Mutating a minibinder against a polymerase nucleotidyl transferase domain

The target is a polymerase nucleotidyl transferase domain-containing protein from the Patescibacteria group.

Target sequence: MAAKIHLDQALLSQVRHYQENLTNAGIKARLIIFGSQAKKKAKPWSDIDVCVVSDIFGKNRHTERVRLMRLTDEISLDIEPHPYHPKDLADKWDPLAQEIRKYGVAWREAAP

Starting binder sequence: SEREKMEKIIKEVIEELKKNGKESYSVKVDPEDPIDPIFEDADFVVKVDKADLTFEEKEEVADRIVEKLEENGFDNFWIAVEPLQ

Here is the predicted structure of the unmutated complex.
Amino acid sequence: MAAKIHLDQALLSQVRHYQENLTNAGIKARLIIFGSQAKKKAKPWSDIDVCVVSDIFGKNRHTERVRLMRLTDEISLDIEPHPYHPKDLADKWDPLAQEIRKYGVAWREAAP
Amino acid sequence: SEREKMEKIIKEVIEELKKNGKESYSVKVDPEDPIDPIFEDADFVVKVDKADLTFEEKEEVADRIVEKLEENGFDNFWIAVEPLQ
Repeated sequence: MAAKIHLDQALLSQVRHYQENLTNAGIKARLIIFGSQAKKKAKPWSDIDVCVVSDIFGKNRHTERVRLMRLTDEISLDIEPHPYHPKDLADKWDPLAQEIRKYGVAWREAAP
Repeated sequence: SEREKMEKIIKEVIEELKKNGKESYSVKVDPEDPIDPIFEDADFVVKVDKADLTFEEKEEVADRIVEKLEENGFDNFWIAVEPLQ
């Protein structure tokens, strides 16, 4: 119980920081946190998989991932970003998209 | 149908969560009404009638549903958990 609360606070802070980095870089995106199985089975400092959903993605996943990785340099939590166009997220034949759809939770900061 | 079986399982999970908590939950099984457009293609949208629904609360609901669906042999689905708002 107490450990769960601490993990949630750390996760929230790091994901918020990453969202700010994306915004400052001009990337308009929604975030889906997945890999919840690893979070339950691993130490609090394990990698967190983040699906970054934006209309600007879907052309060259490698180049897009490199861009997103550069925006994690200042973040103490090891974020593993995965760029997706919204249409590619619905692809029934993409195993990673299936994992994101199945285990992913949309992250949203509460509206002010 | 498989959709009807999944819907029944989801509703059973929600009833169990209600028994273990004081919050009101509801199930919206029509994907026409997601708040977040990234869920446009979700198979089910589960609405939780709780102000300031946290990420952790969404994750707990989703994990319980996924666990139960997998126990019943379902593997390929998309569940969204959102505040009722």

Every structure here, and every effect of a sequence change, comes from computer prediction rather than measurement.

Problem 1. The parent, meaning the best binder so far, is at first the starting design. If E70W were built into its second helix, would the variant be expected to beat it at binding the target?

Solution. Probably not; it is predicted to fall far short. The binder's E70 lies against target K102, forms a salt bridge with it and hydrogen-bonds to target Y103. Tryptophan is bulky and uncharged, so it cannot keep the salt bridge, and the variant has no reliable placement on the target.

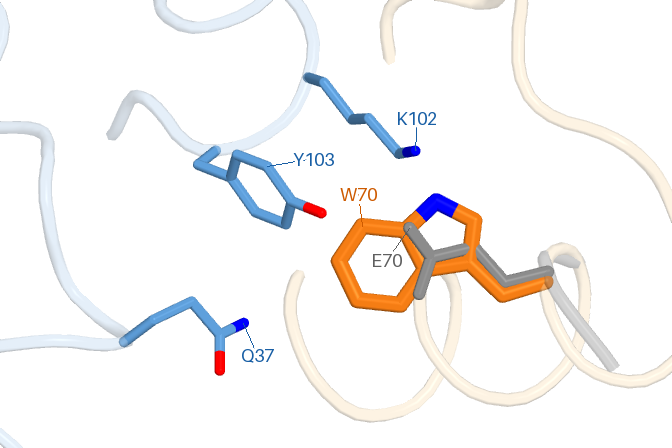
E70W laid onto the parent's pose near target Q37, K102 and Y103, with the old side chain gray, the new one orange and target residues blue. Here and below, any dashes link polar atoms that lie close in one sampled model; the text goes by what most predictions agree on, which may be fewer bonds.

Problem 2. Say whether E60Q+D75E, in the second helix and the following loop, raises predicted binding.

Solution. It doesn't; it lowers it. In the parent, E60 has no lasting contact with the target, while D75 makes a backbone hydrogen bond to target Q98. The variant's position is uncertain, so its contacts offer no explanation, and neither mutation can be blamed alone.

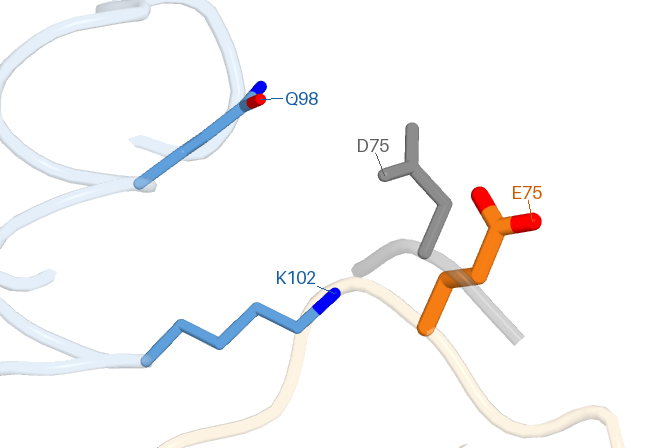
D75E with target Q98 and K102.

Problem 3. Assume E70A is introduced in the second helix. Is binding predicted to drop?

Solution. Yes, it is predicted to drop, and the binder no longer docks convincingly. Alanine suits a helix and adds no bulk, so crowding is an unlikely cause. The loss of the glutamate's bonds to target K102 and Y103 is more plausible.

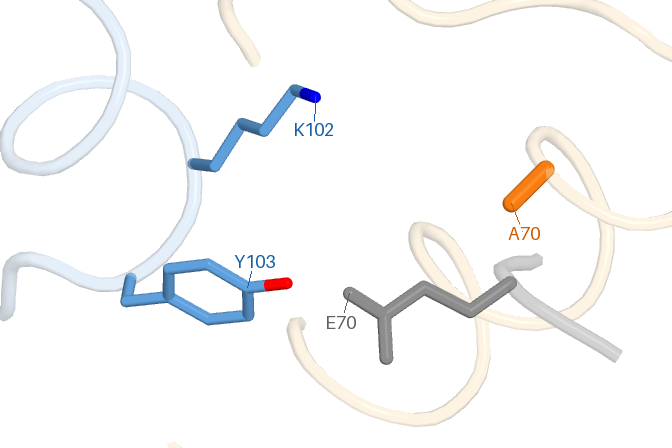
E70A with target K102 and Y103.

Problem 4. Compare E70F, at the same position, with the parent: which is predicted to bind more tightly?

Solution. The parent, by a wide margin. Phenylalanine offers neither a charge for target K102 nor a hydrogen-bonding group for target Y103, and again no dependable complex emerges. Both aromatics fare worse than alanine, which suggests that bulk adds a penalty to the lost bonds.

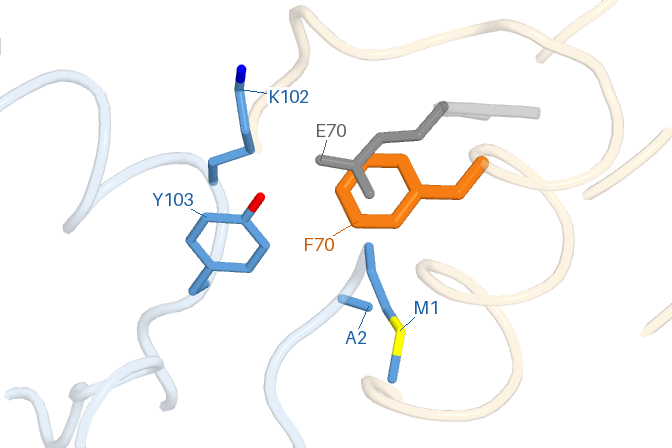
E70F with target M1, A2, K102 and Y103.

Problem 5. If I38L+E59R were built, changing a loop and the second helix, would it be expected to beat the parent?

Solution. Most likely, yes, and it becomes the parent. The binder's L38 keeps isoleucine's contacts with target R30 and I32 and also reaches V53. Where E59 touched target S36 and V105, R59 lies against A38, Y103 and V105 and hydrogen-bonds to the backbone of Y103. The binder's D75 also gains a backbone hydrogen bond to target K102. Both fuller hydrophobic packing and arginine's ability to donate hydrogen bonds could help, but this trial cannot separate them.

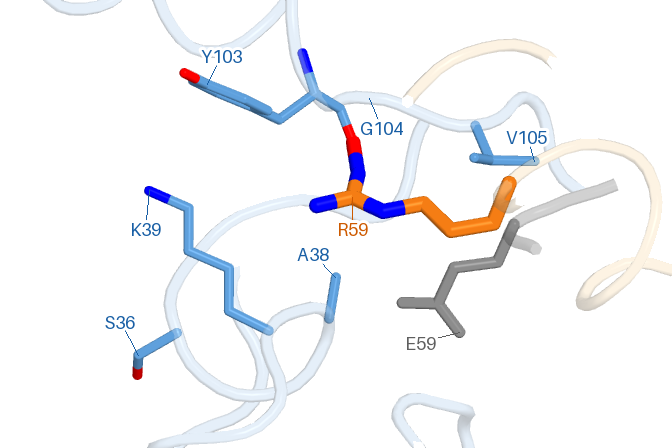
E59R with target S36, A38, K39, Y103, G104 and V105.

Problem 6. Say whether V66D, in the second helix, raises predicted binding.

Solution. It doesn't; it lowers it sharply. The parent's V66 rests on target Y103, whereas the variant finds no trustworthy pose. Aspartate probably pays to shed water beside the aromatic ring, and it is also a poor helix former.

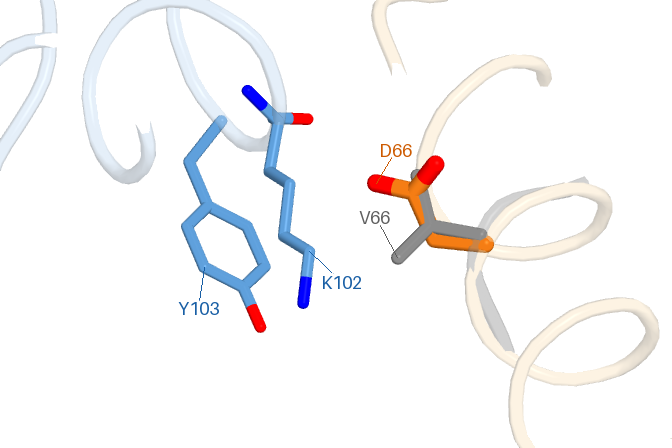
V66D laid onto the parent's pose, with target K102 and Y103.

Problem 7. Assume the loop mutation F39M is introduced. Is binding predicted to drop?

Solution. Yes, a drop is predicted. Both side chains touch target A106, so the contacts do not explain the difference. A rigid ring may cover this small residue, or support the binder's loop, better than a flexible chain.

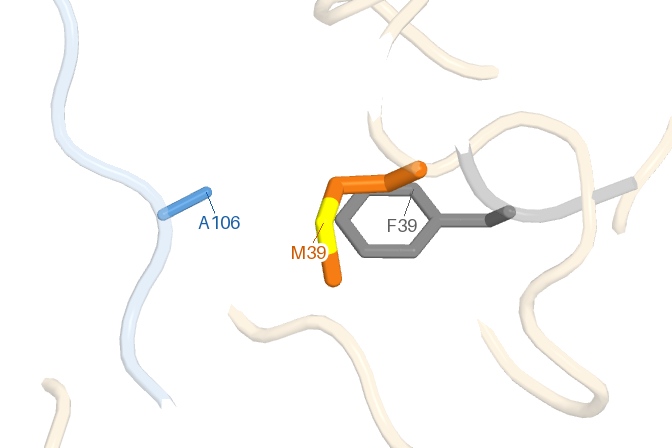
F39M with target A106.

Problem 8. Compare D36Y+W78E, in a loop and the third strand, with the parent: which is predicted to bind more tightly?

Solution. The parent, by far. Its D36 forms a salt bridge with target R30, and its W78 lies against target L89 and R101. The variant gives up both the charge pair and a broad nonpolar surface, and cannot be placed with confidence. Either loss could be responsible.

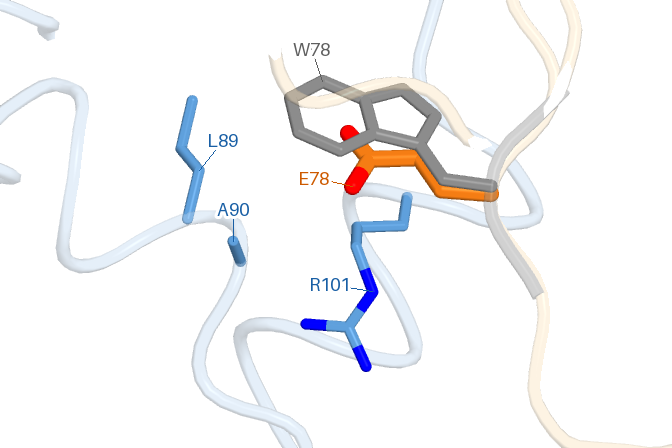
W78E laid onto the parent's pose, with target L89, A90 and R101.

Problem 9. If the loop mutation L38M were built, would it be expected to beat the parent?

Solution. Most likely, yes, so it is carried forward. Methionine meets the same target residues as leucine, R30, I32 and V53, while the binder's E70 regains packing against target K102. The local contacts do not show why it helps, though an unbranched, flexible chain may settle more closely onto these strands.

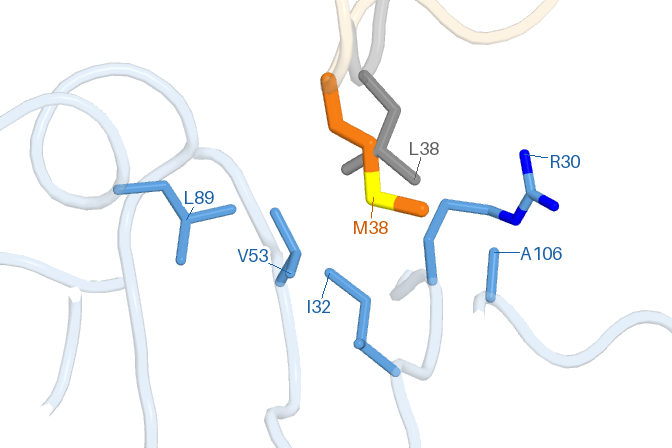
L38M with target R30, I32, V53, L89 and A106.

Problem 10. Say whether A62K, in the second helix, raises predicted binding.

Solution. It does, greatly, and the variant becomes the parent. The binder's A62 only grazes target V105. K62 extends along target Y103, G104 and V105 and hydrogen-bonds to the backbone of R101 and G104, and the binder shifts its pose. Those two residues lie at the end of a target helix, where backbone carbonyls typically lack partners. Lysine probably caps them with its charged tip while its carbon chain fills space that alanine leaves empty.

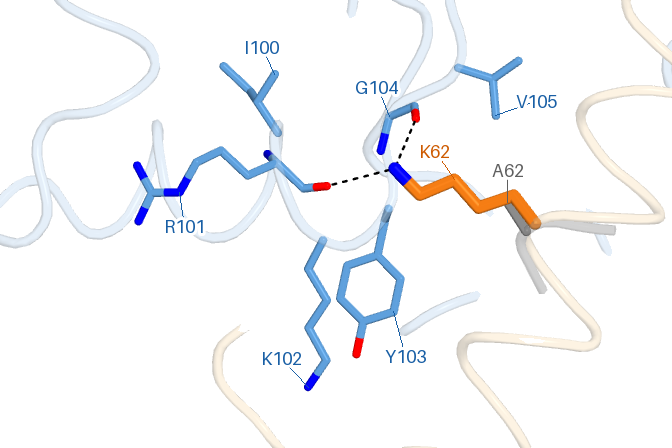
A62K with target I100, R101, K102, Y103, G104 and V105.

Problem 11. Assume R64Y is introduced in the second helix. Is binding predicted to drop?

Solution. No, it is predicted to stay about level, and the parent is kept. Neither side chain engages the target steadily. Elsewhere, the binder's R59 gains a salt bridge to target D8 and a hydrogen bond to the backbone of Q37, but binder E56 nears the like charge of D8 and binder F55 leaves target A106. These changes may offset each other.

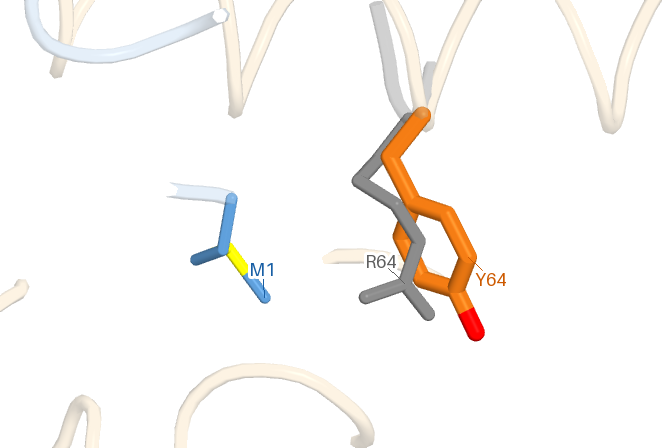
R64Y with target M1.

Problem 12. Compare W78Y, in the third strand, with the parent: which is predicted to bind more tightly?

Solution. The parent does. Its W78 spans target L89, A90 and R101, whereas tyrosine keeps only R101. Among other changes, the binder's F55 trades target A106 for L12. The smaller ring seems unable to cover the nonpolar patch, so being aromatic is apparently not enough here.

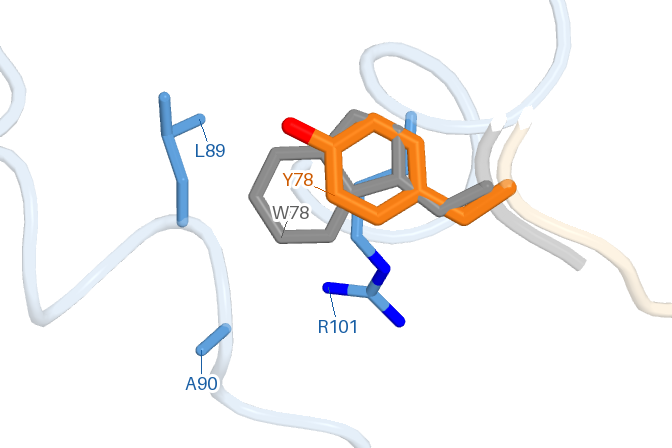
W78Y with target L89, A90 and R101.

Problem 13. If Q85H were built at the binder's C-terminus, would it be expected to beat the parent?

Solution. Probably not; they are predicted to be about even, and the parent stays. Neither glutamine nor histidine holds a contact with the target, which likely explains the indifference. A new contact between binder E56 and target L12 brings no evident benefit.

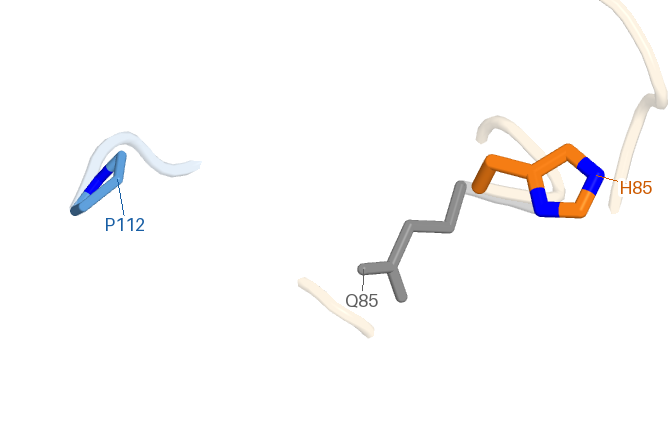
Q85H with target P112.

Problem 14. Say whether E82D, in the third strand, raises predicted binding.

Solution. It doesn't; it lowers it. The parent's E82 sits near the like charge of target E109, and the shorter aspartate merely brushes target R108, which might seem a relief. However, the pose shifts: binder F55 loses target A106 and W107, binder K62 loses target V105, and binder E56 approaches the negative target D8. These distant changes probably outweigh any local gain.

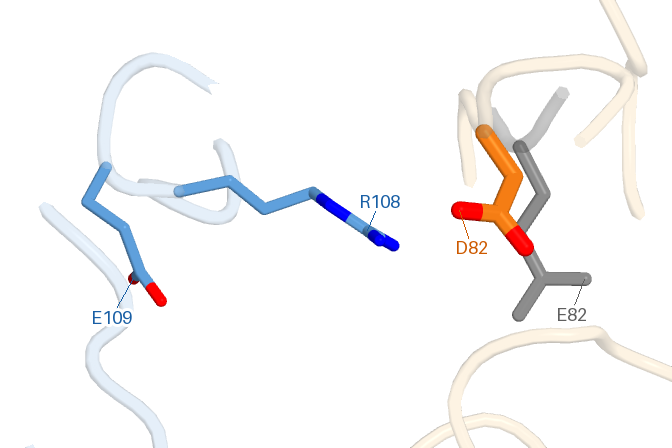
E82D with target R108 and E109.

Problem 15. Assume E70D is introduced in the second helix. Is binding predicted to drop?

Solution. No, it is predicted to hold roughly steady, and the parent is retained. Aspartate keeps the salt bridge to target K102 but loses the packing against it and the hydrogen bond to target Y103. Meanwhile, binder N76 gains a hydrogen bond to target R101. Set beside the uncharged replacements in the earlier trials, this suggests that negative charge is what matters most at position 70.

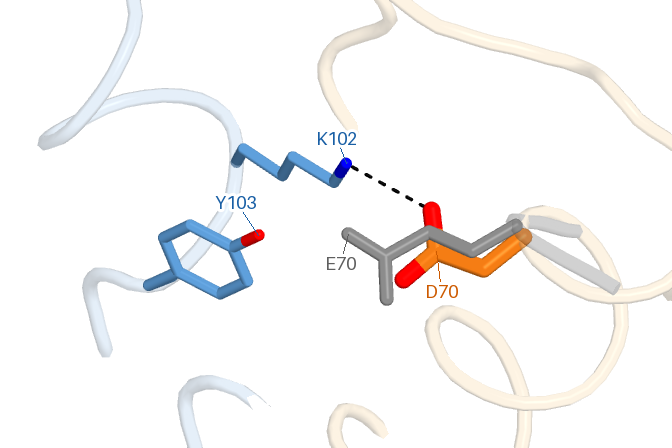
E70D with target K102 and Y103.

Problem 16. Compare P83Y, in the third strand, with the parent: which is predicted to bind more tightly?

Solution. The parent does. Its P83 sits against target E109, which tyrosine hardly reaches. The binder moves, and although its N76 gains a hydrogen bond to target R101, its F55 loses target A106 and W107 and its K58 loses a hydrogen bond to the A106 backbone. Compact, rigid proline may help keep the neighboring contacts aligned.

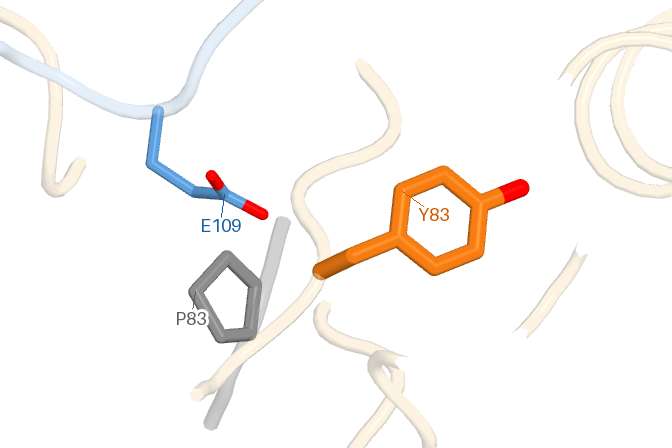
P83Y with target E109.

Problem 17. If K58V+E82K were built, changing the second helix and third strand, would it be expected to beat the parent?

Solution. Probably not; it is predicted to fall far short. The parent's K58 touches target V105 and E109, forms a salt bridge with E109 and hydrogen-bonds to the backbone of A106. Valine keeps only V105, and K82 finds no steady partner, despite a charge that could complement E109. In the shifted pose, binder F39 and F55 leave target A106 and binder D41 leaves target A90, while new contacts include a salt bridge from binder E56 to target K4. Losing K58 is a plausible cause, but it is not tested alone.

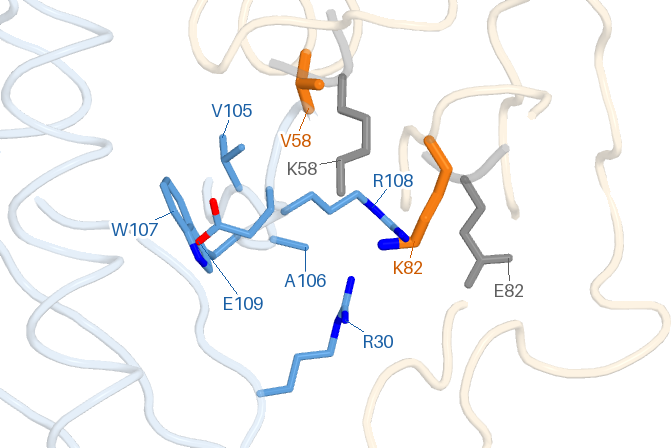
K58V+E82K with target R30, V105, A106, W107, R108 and E109.

Problem 18. Say whether R64K, in the second helix, raises predicted binding.

Solution. It doesn't; predicted binding is essentially flat, and the parent stands. Lysine, like arginine and tyrosine here, makes no persistent target contact, so the position appears tolerant. Binder F55 picks up target L12 with no clear effect.

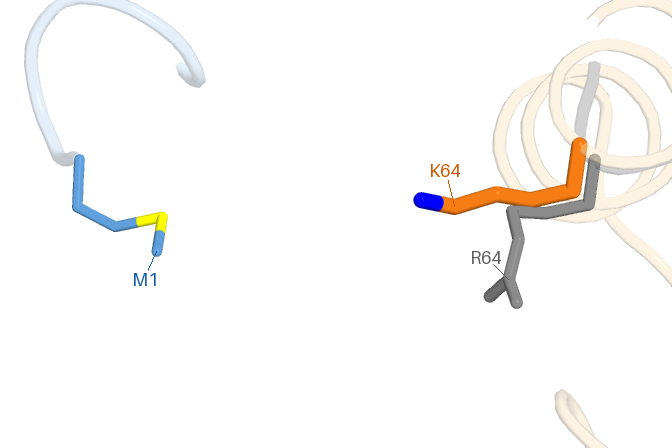
R64K with target M1.

Problem 19. Assume the loop mutations D36W+D75N are introduced. Is binding predicted to drop?

Solution. Yes, it is predicted to drop steeply. The parent's D36 forms a salt bridge with target R30 and touches A110; tryptophan instead lies against R30, I32 and A106. N75 loses aspartate's faint contacts with target Q98 and K102. The pose changes, separating binder D41 from target A90 and binder F55 from target A106 and W107. The large ring may displace the binder as well as remove a charge pair, though D75N could share the blame.

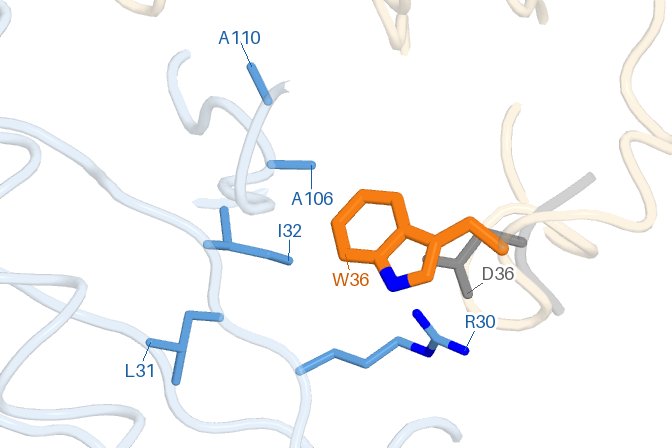
D36W with target R30, L31, I32, A106 and A110.

The best design overall comes from trial 10 and carries I38M+E59R+A62K. It is predicted to bind far better than the starting design, with a confidently modelled interface.

Final binder sequence: SEREKMEKIIKEVIEELKKNGKESYSVKVDPEDPIDPMFEDADFVVKVDKADLTFEEKREVKDRIVEKLEENGFDNFWIAVEPLQ

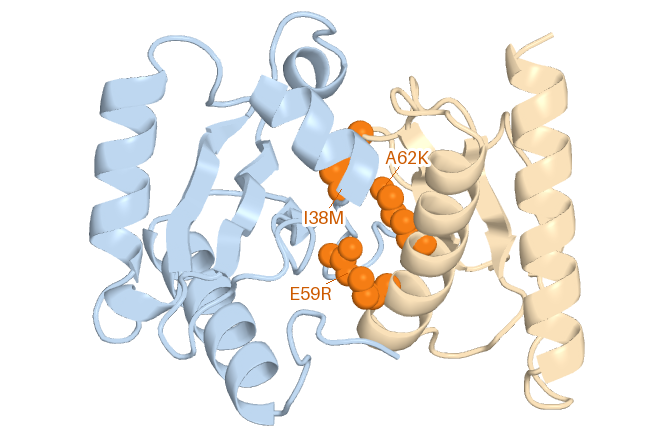
The whole final complex, with the target pale blue, the binder pale orange and side chains that differ from the start as orange spheres.

The predictions favor a binder whose second helix offers long, positive side chains to the target's backbone. K62, the clearest single gain, bonds to target R101 and G104. Binder K58 bonds to target A106 and pairs with E109, and binder R59 bonds to target I33 and Y103, though neither is tested alone. Acids are favored opposite the target's positive charges: glutamate or aspartate at binder position 70 for K102 and, less certainly, D36 for R30.

The nonpolar contacts appear to need particular shapes. The predictions favor methionine at binder position 38 against target R30, I32, V53 and L89, phenylalanine at 39 against A106, valine at 66 against Y103, tryptophan at 78 across L89, A90 and R101, and proline at 83 against E109. Binder F55, never mutated, covers target L7, I33, V105, A106 and W107, and loses part of that surface in several poorer variants.

The changes to avoid, on these predictions, are uncharged residues at binder position 70, aspartate at 66 or 82, a smaller ring at 78 and probably bulky aromatics at 36 or 83. Binder positions 64 and 85 make no steady target contact and tolerate the mutations tried, with no predicted gain.